# Side-chain swaps in a nanobody against a bacterial RidA family protein

Target, a bacterial RidA family protein: MGAQTQAVMRNIEVALKAVSAGWGDVVRRTIYTLHPTEFEVITAAIESVWGSQEHPAQTIIGVTGLAVSGLLIEIDVTAAVTRLVM

Starting nanobody, numbered sequentially along the chain: QVQLVESGGGSVQAGGSLRLSCAASGVTFGKYLLGWFRQAPGKQREFVAAISWDTGKIYYADSVKGRFTITRDNAKNTMYLQMDSLKPEDTAVYYCNALEFGGQQIAKSYWGQGTQVTVSS

Modelled complex:
């Protein structure tokens, strides 16, 4: 659980950087997992990657399956990004 | 207010042992996960171990399983990390952390100032 959560969060960091966003721009985290009662290890793994003192609104949802065999967790984020164009 | 103070860091030869302590004041109300993180120079911060303060459930990173042991003393509000079979790769600043939960939300996160652990080959 912890290793997959860290990997997902690092991939999200790459995606945020690709649009010039950071952790402080994230307004919502939604967590889908086969094991929602492991939320403590999930949260600790998120904390190891998370680069803001503020955490967004978060929902953790237990699911019966994910699209890829062996996958324990999927995380979506919503970020609010302001772009100035000259 | 939660305050975390680490101690027990130092220098040791590879294969040696150290014990870290985290004194956690103000952790008397609510649900907390207390844990250890570490950061080596030029690397990302890494989860090491954690213990649920209300249930006692324990979590370890795969890299430290079988070598590190987390324990708690509820009477002293103190968490310990016993580190055995230390390797040069364990060299880092070790941080005590507390996560306060409101339901499944993180209400607040607290960090200690860190303690240096150096493992020489």
């Amino acid at each position: 659980m912890g290793a997959q959560t860290q990997a997902v969060m690092r991939n999200i960091e790459v995606a945020l950087k690709a649009v010039s966003a950071g952790w402080g721009d994230v307004v919502r985290r939604t967590i889908y997992t086969l094991h929602p009662t492991e939320f403590e290890v999930i949260t600790a793994a998120i904390e190891s990657v998370w680069g803001s003192q503020e955490h967004p609104a978060q929902t953790i949802i237990g699911v019966t399956g994910l699209a890829v065999s062996g996958l324990l967790i999927e995380i979506d984020v919503t970020a609010a990004v302001t772009r100035l164009v000259m | 207010q939660v305050q975390l103070v680490e101690s027990g860091g130092g220098s040791v030869q590879a294969g040696g042992s150290l014990r870290l302590s985290c004194a956690a004041s103000g952790v008397t109300f609510g649900k907390y996960l207390l844990g250890w993180f570490r950061q080596a120079p030029g690397k990302q911060r890494e989860f090491v171990a954690a213990i649920s303060w209300d249930t006692g459930k324990i979590y370890y990173a795969d890299s430290v399983k079988g070598r590190f042991t987390i324990t708690r003393d509820n009477a002293k509000n103190t968490m310990y990390l016993q580190m055995d079979s230390l390797k040069p790769e364990d060299t880092a600043v070790y941080y005590c952390n507390a996560l306060e939960f409101g339901g499944q939300q993180i209400a607040k996160s607290y960090w200690g100032q860190g303690t240096q652990v150096t493992v020489s080959s």

Structures and effects on binding were all computed rather than measured.

## L33→N, K57→R and A107→S

These swaps were predicted to diminish binding sharply, so the starting design remained the template. In the binder's CDR1, L33 had packed against target E40, while K57 (CDR2) and A107 (CDR3) had no stable contacts. The variant could not be placed reliably on the target. Trading leucine for a polar asparagine may have cost packing, but no swap was isolated.

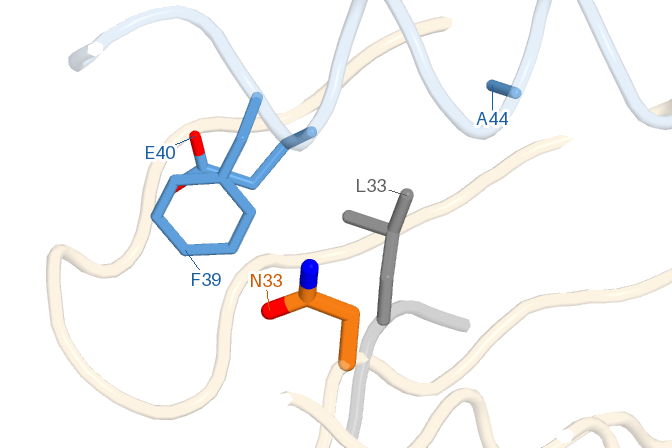
L33→N near target F39, E40 and A44, with the old side chain gray, the new one orange and the target blue. Here and below, any dashes link polar atoms that lie close in one sampled model; some don't hold up in repeat predictions, and the text doesn't count them.

## S52→T

Predicted affinity decreased, and the swap was dropped. The binder's S52, in CDR2, had hydrogen-bonded to target E40. Threonine keeps a hydroxyl but adds a methyl branch, which may have disturbed that bond's geometry, although the model was too uncertain to show it.

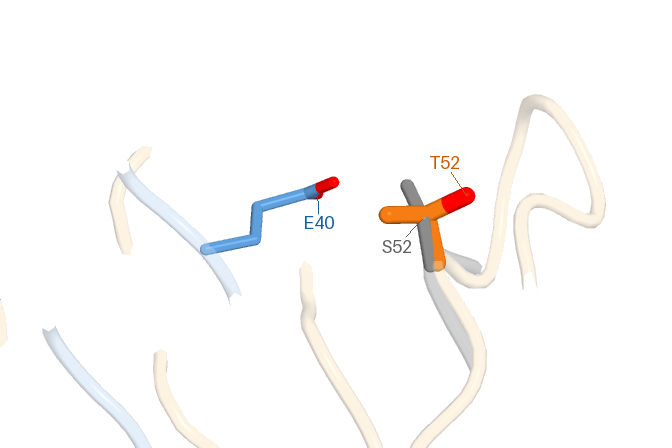
S52→T beside target E40, overlaid on the template's pose.

## S52→F and T55→R

This CDR2 pair brought a large fall in predicted affinity and was discarded. Phenylalanine cannot replace the binder serine's hydrogen bond to target E40, a plausible cost. However, binder T55, which had no lasting contact, changed too, and no dependable pose emerged to separate their effects.

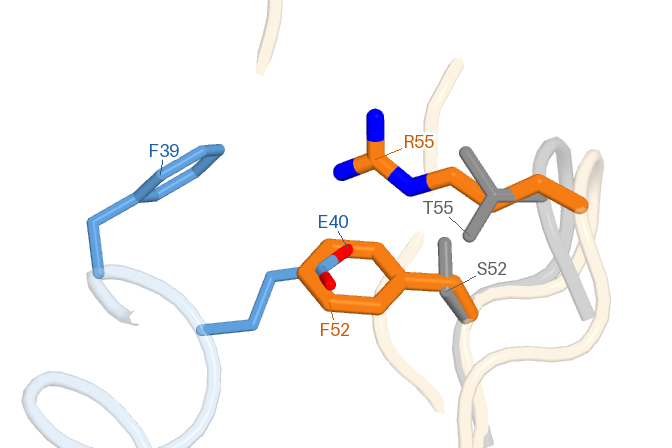
S52→F and T55→R with target F39 and E40, overlaid on the template's pose.

## T55→F and G103→T

The variant was predicted to diminish binding, and the template stood. The binder's T55 had no regular partner, and G103 in CDR3 only grazed target F39. Replacing glycine can restrict a loop's shape, but with the pose uncertain, the contacts offered no explanation.

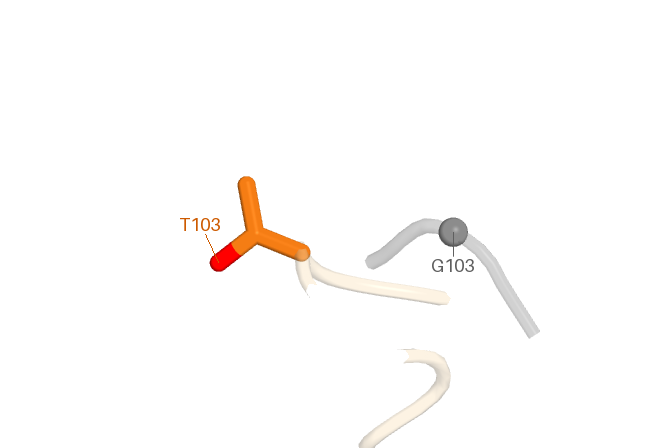
G103→T overlaid on the template's pose, with no target residue near enough to draw.

## F101→Y

Predicted affinity increased, and this variant became the template. In the binder's CDR3, F101 had rested against F39 and T43 on a target helix. Tyrosine kept both contacts, added packing against E40 and hydrogen-bonded to T43. An aromatic ring with a polar tip probably suited this mixed patch. Elsewhere, binder Q44 gained packing on target R10, while binder Q104 exchanged its contacts with target Q58 and I60 for one with F39.

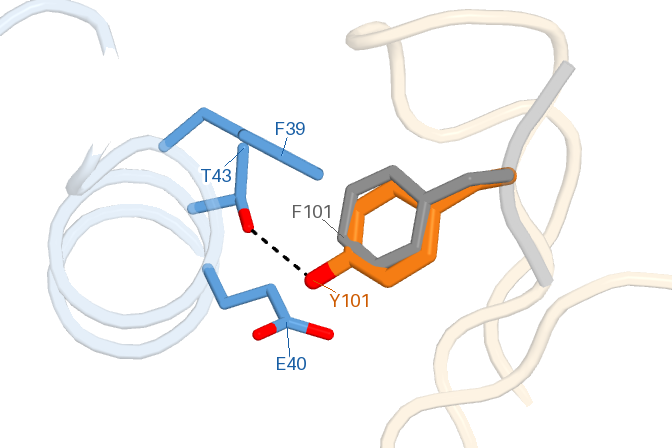
F101→Y with target F39, E40 and T43.

## L33→F and I106→N

A steep drop in predicted affinity ruled out this pair. Binder L33 had lain against target E40, and I106 in CDR3 against target T43 and H55. The variant had no trustworthy pose. A bulkier ring at 33 or the loss of a hydrophobic side chain at 106 could each have been responsible.

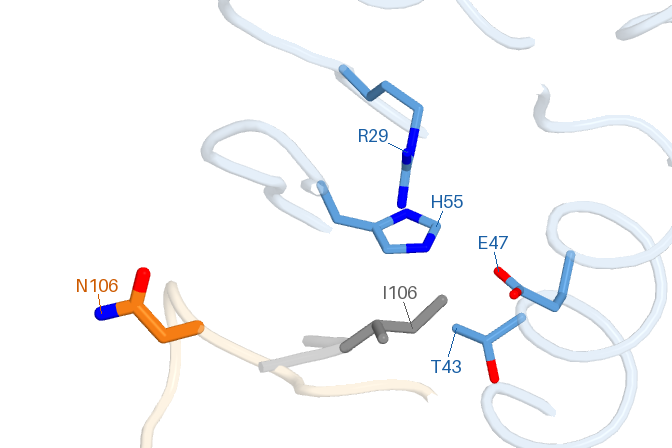
I106→N with target R29, T43, E47 and H55, overlaid on the template's pose.

## S52→H

On its own, this swap was predicted to diminish binding greatly and was not kept. The binder's serine had hydrogen-bonded to target E40. Histidine can also donate a hydrogen bond, but its ring may not have fitted these surroundings; the model gave no reliable arrangement to inspect.

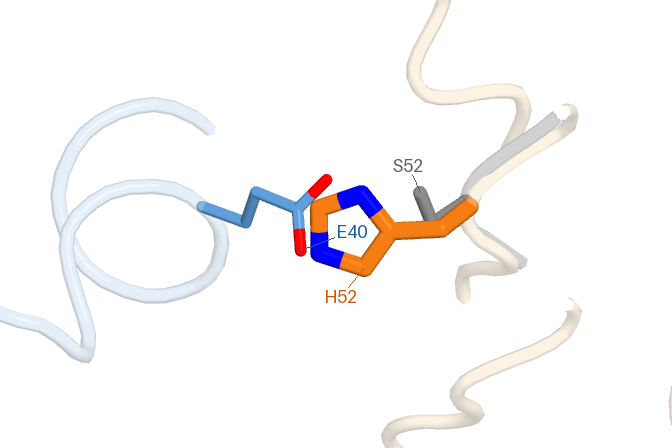
S52→H beside target E40, overlaid on the template's pose.

## F29→S and A107→V

Together these were predicted to boost binding, and both entered the template. Neither binder position, 29 in CDR1 or 107 in CDR3, touched the target consistently before or after. Yet binder N97 gained a hydrogen bond to target E47, and binder Q104 left target F39 to form backbone-mediated hydrogen bonds with strand residues Q58 and I60. An indirect effect on loop shape seemed plausible, though neither swap could be credited alone.

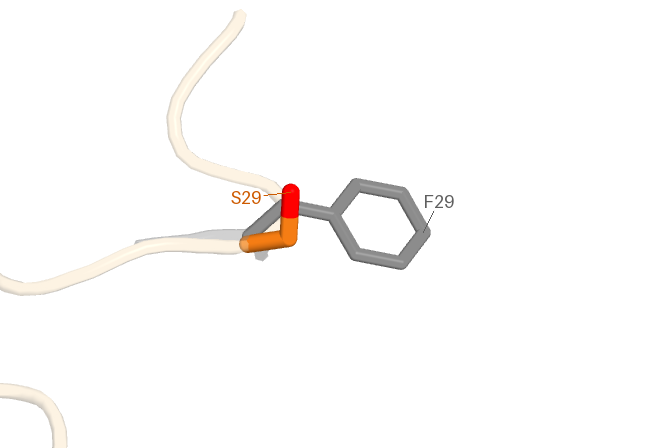
F29→S, with no target residue near enough to draw.

## S52→H and I106→L

Predicted affinity decreased markedly, leaving the template unchanged. Binder H52 preserved the hydrogen bond to target E40 and also packed against it, while L106 retained isoleucine's contacts with target T43 and H55. Binder V107 gained a backbone hydrogen bond with H55. Binder Y59 and L99 lost their packing on target V41 and T43, respectively, but these modest losses did not readily explain so large a decline.

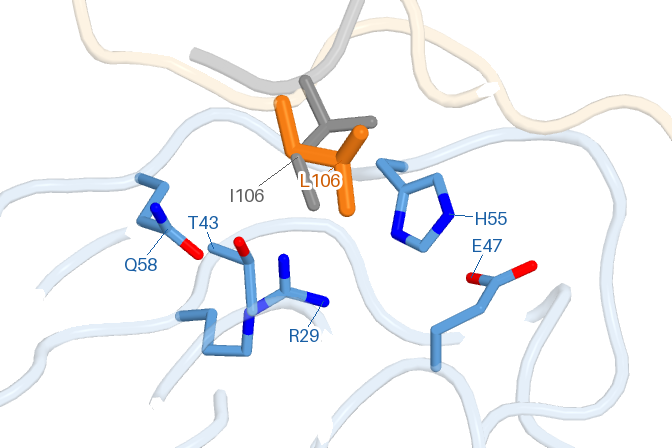
I106→L with target R29, T43, E47, H55 and Q58.

## S52→H, G102→R and I106→L

Predicted affinity held about level, and the template was retained. The binder shifted on the target: H52 lost position 52's hold on target E40, and L106 kept target H55 but not T43. Binder R45 lost its hydrogen bonds to the target backbone, while binder K108 gained packing on target E54. Adding R102 in CDR3 thus offset the previous variant's penalty. Like the glycine before it, it made no stable contact, so it presumably acted indirectly.

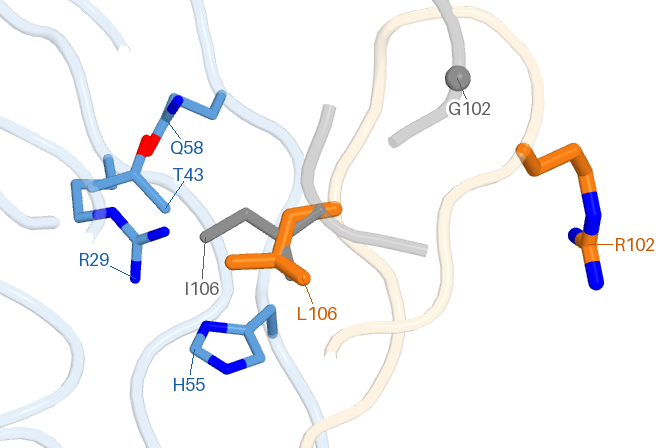
I106→L and G102→R with target R29, T43, H55 and Q58.

## K31→N and I58→T

These swaps were predicted to diminish binding and were set aside. Binder positions 31 (CDR1) and 58 (CDR2) lacked persistent target contacts in both designs. Binder D54 no longer sat close to the like-charged target E40, which should if anything have helped, so the contacts left the result unexplained.

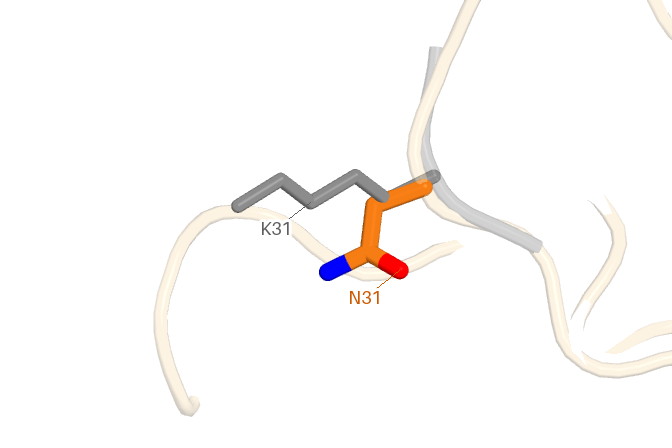
K31→N, with no target residue near enough to draw.

## I106→L

Alone, this swap left predicted affinity essentially unchanged and was not adopted. The binder's leucine, branched farther from the backbone than isoleucine, reached target F39 as well as T43 and H55. Binder V107 again bonded to the backbone of H55, but binder S52 lost its hydrogen bond to target E40 and Y101 its packing there. Gains and losses may have cancelled.

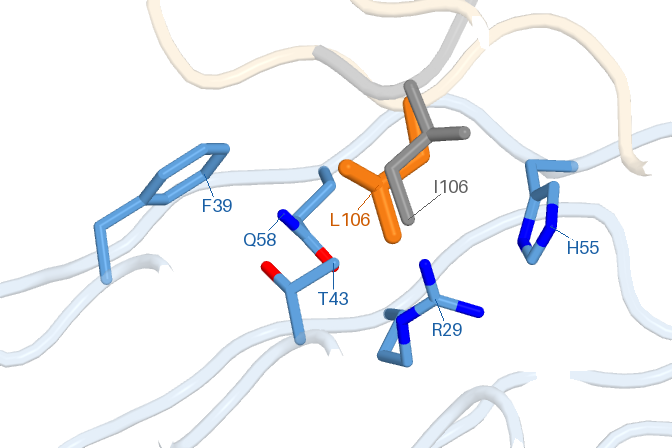
I106→L with target R29, F39, T43, H55 and Q58.

## S52→H, E100→K and I106→L

This combination was predicted to diminish binding severely, and it went no further. Binder S52 had engaged target E40 and I106 had engaged T43 and H55, whereas E100 in CDR3 had no regular partner. No credible pose was found. H52 with L106 had already fared badly, so the charge reversal could not be blamed, though it offered no rescue.

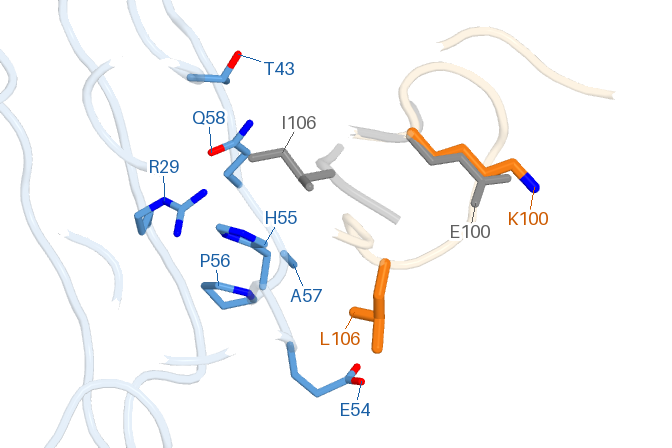
I106→L and E100→K with target R29, T43, H55 and neighbors, overlaid on the template's pose.

## K57→R and I106→L

There was no appreciable change in predicted affinity, so the template stayed. Binder R57, like the lysine it replaced, found no lasting partner. L106 again packed on target F39, T43 and H55, and binder S52 again lost its bond to target E40. Arginine seemed to add little here.

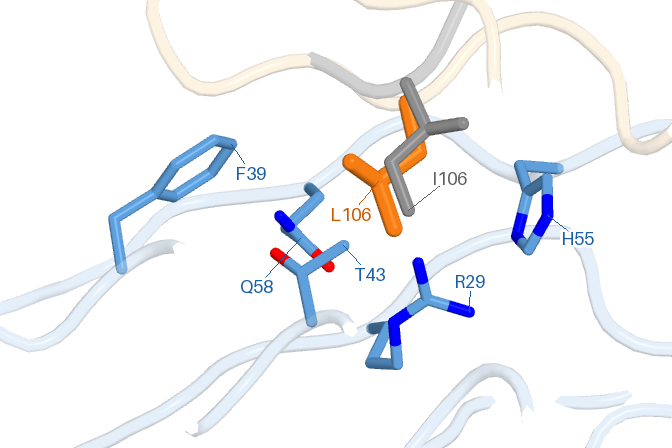
I106→L with target R29, F39, T43, H55 and Q58.

## S52→H, K57→R and I106→L

All three together were predicted to boost binding and formed the new template. Binder H52 hydrogen-bonded to and packed against target E40, and R57, unlike the old lysine, made a salt bridge with it. L106 added target F39 to its contacts with T43 and H55. Meanwhile, E40 lost its packing with binder L33, its hydrogen bond with Y59 and its unfavorable proximity to D54.

With L106 present, H52 alone had been very costly and R57 alone neutral, so the predicted gain required both. Perhaps histidine helped position the glutamate where arginine could pair with its charge. Whether L106 was needed went untested.

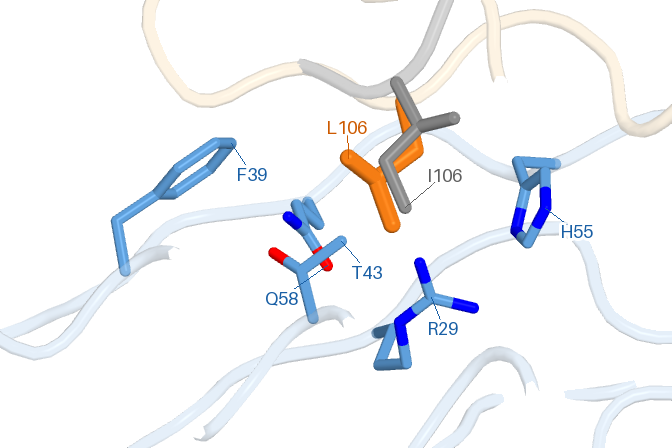
I106→L with target R29, F39, T43, H55 and Q58.

## Q105→Y and Y110→T

Predicted affinity fell heavily, and both CDR3 swaps were rejected. Binder Q105 had packed on target Q58 and hydrogen-bonded to its backbone, while Y110 only brushed target Q53. Tyrosine probably could not reproduce glutamine's bond to the strand, but the pose was unresolved and either swap could have mattered.

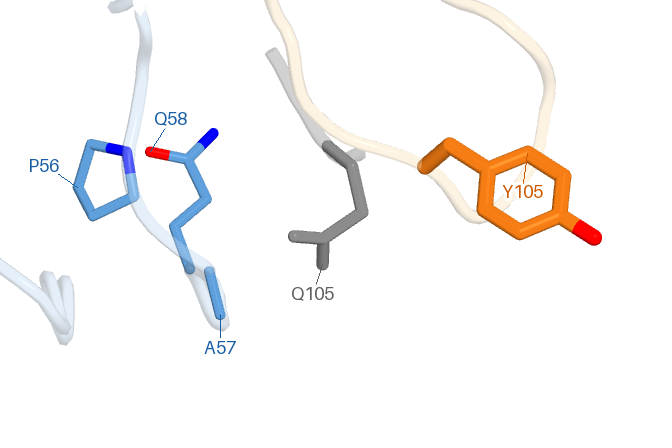
Q105→Y with target P56, A57 and Q58, overlaid on the template's pose.

## The final design and what the target wants

The best design carried F29→S, S52→H, K57→R, F101→Y, I106→L and A107→V. Its interface was modelled with confidence, and its predicted affinity was far above the starting design's.

Final nanobody: QVQLVESGGGSVQAGGSLRLSCAASGVTSGKYLLGWFRQAPGKQREFVAAIHWDTGRIYYADSVKGRFTITRDNAKNTMYLQMDSLKPEDTAVYYCNALEYGGQQLVKSYWGQGTQVTVSS

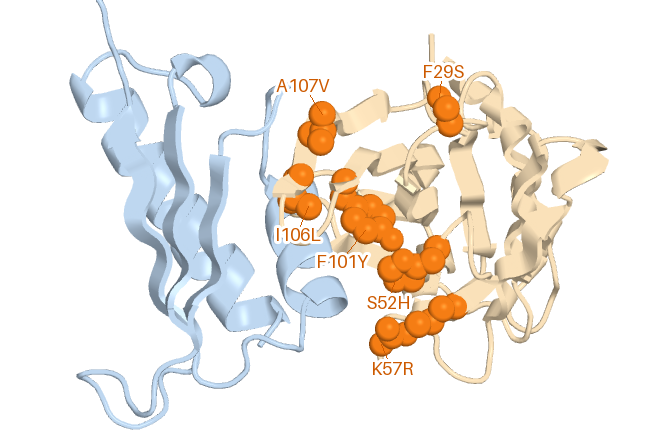
The whole final complex, with the target pale blue, the binder pale orange and the changed side chains as orange spheres.

At target E40, the predictions favored a hydrogen-bond donor and a positive charge together: binder H52 and R57, with Y59 packing alongside. Around target F39, T43 and H55, they favored tyrosine at binder 101 and a branched hydrophobic residue at 106. The hydrogen bond from Y101 to T43 did not persist in the final model, where the ring packed on F39.

Other contacts were largely untested by swaps. Binder framework residues F37, F47 and W111 supplied aromatic packing on the helix bearing target A44, E47 and S48, and binder N97 and S109 hydrogen-bonded to E47. Binder Q104, Q105, V107 and S109 made backbone-mediated hydrogen bonds along target Q53 to I60, while binder K108 paired with target E54.

The predictions argued against changing binder S52 to threonine or phenylalanine, or to histidine without a supporting swap. Variants that replaced binder L33, G103 or Q105, or made 106 polar, also fared poorly, though always with other swaps present. Above all, the models favored treating the binder residues around target E40 as a group, since a side chain that was costly alone could help beside a suitable neighbor.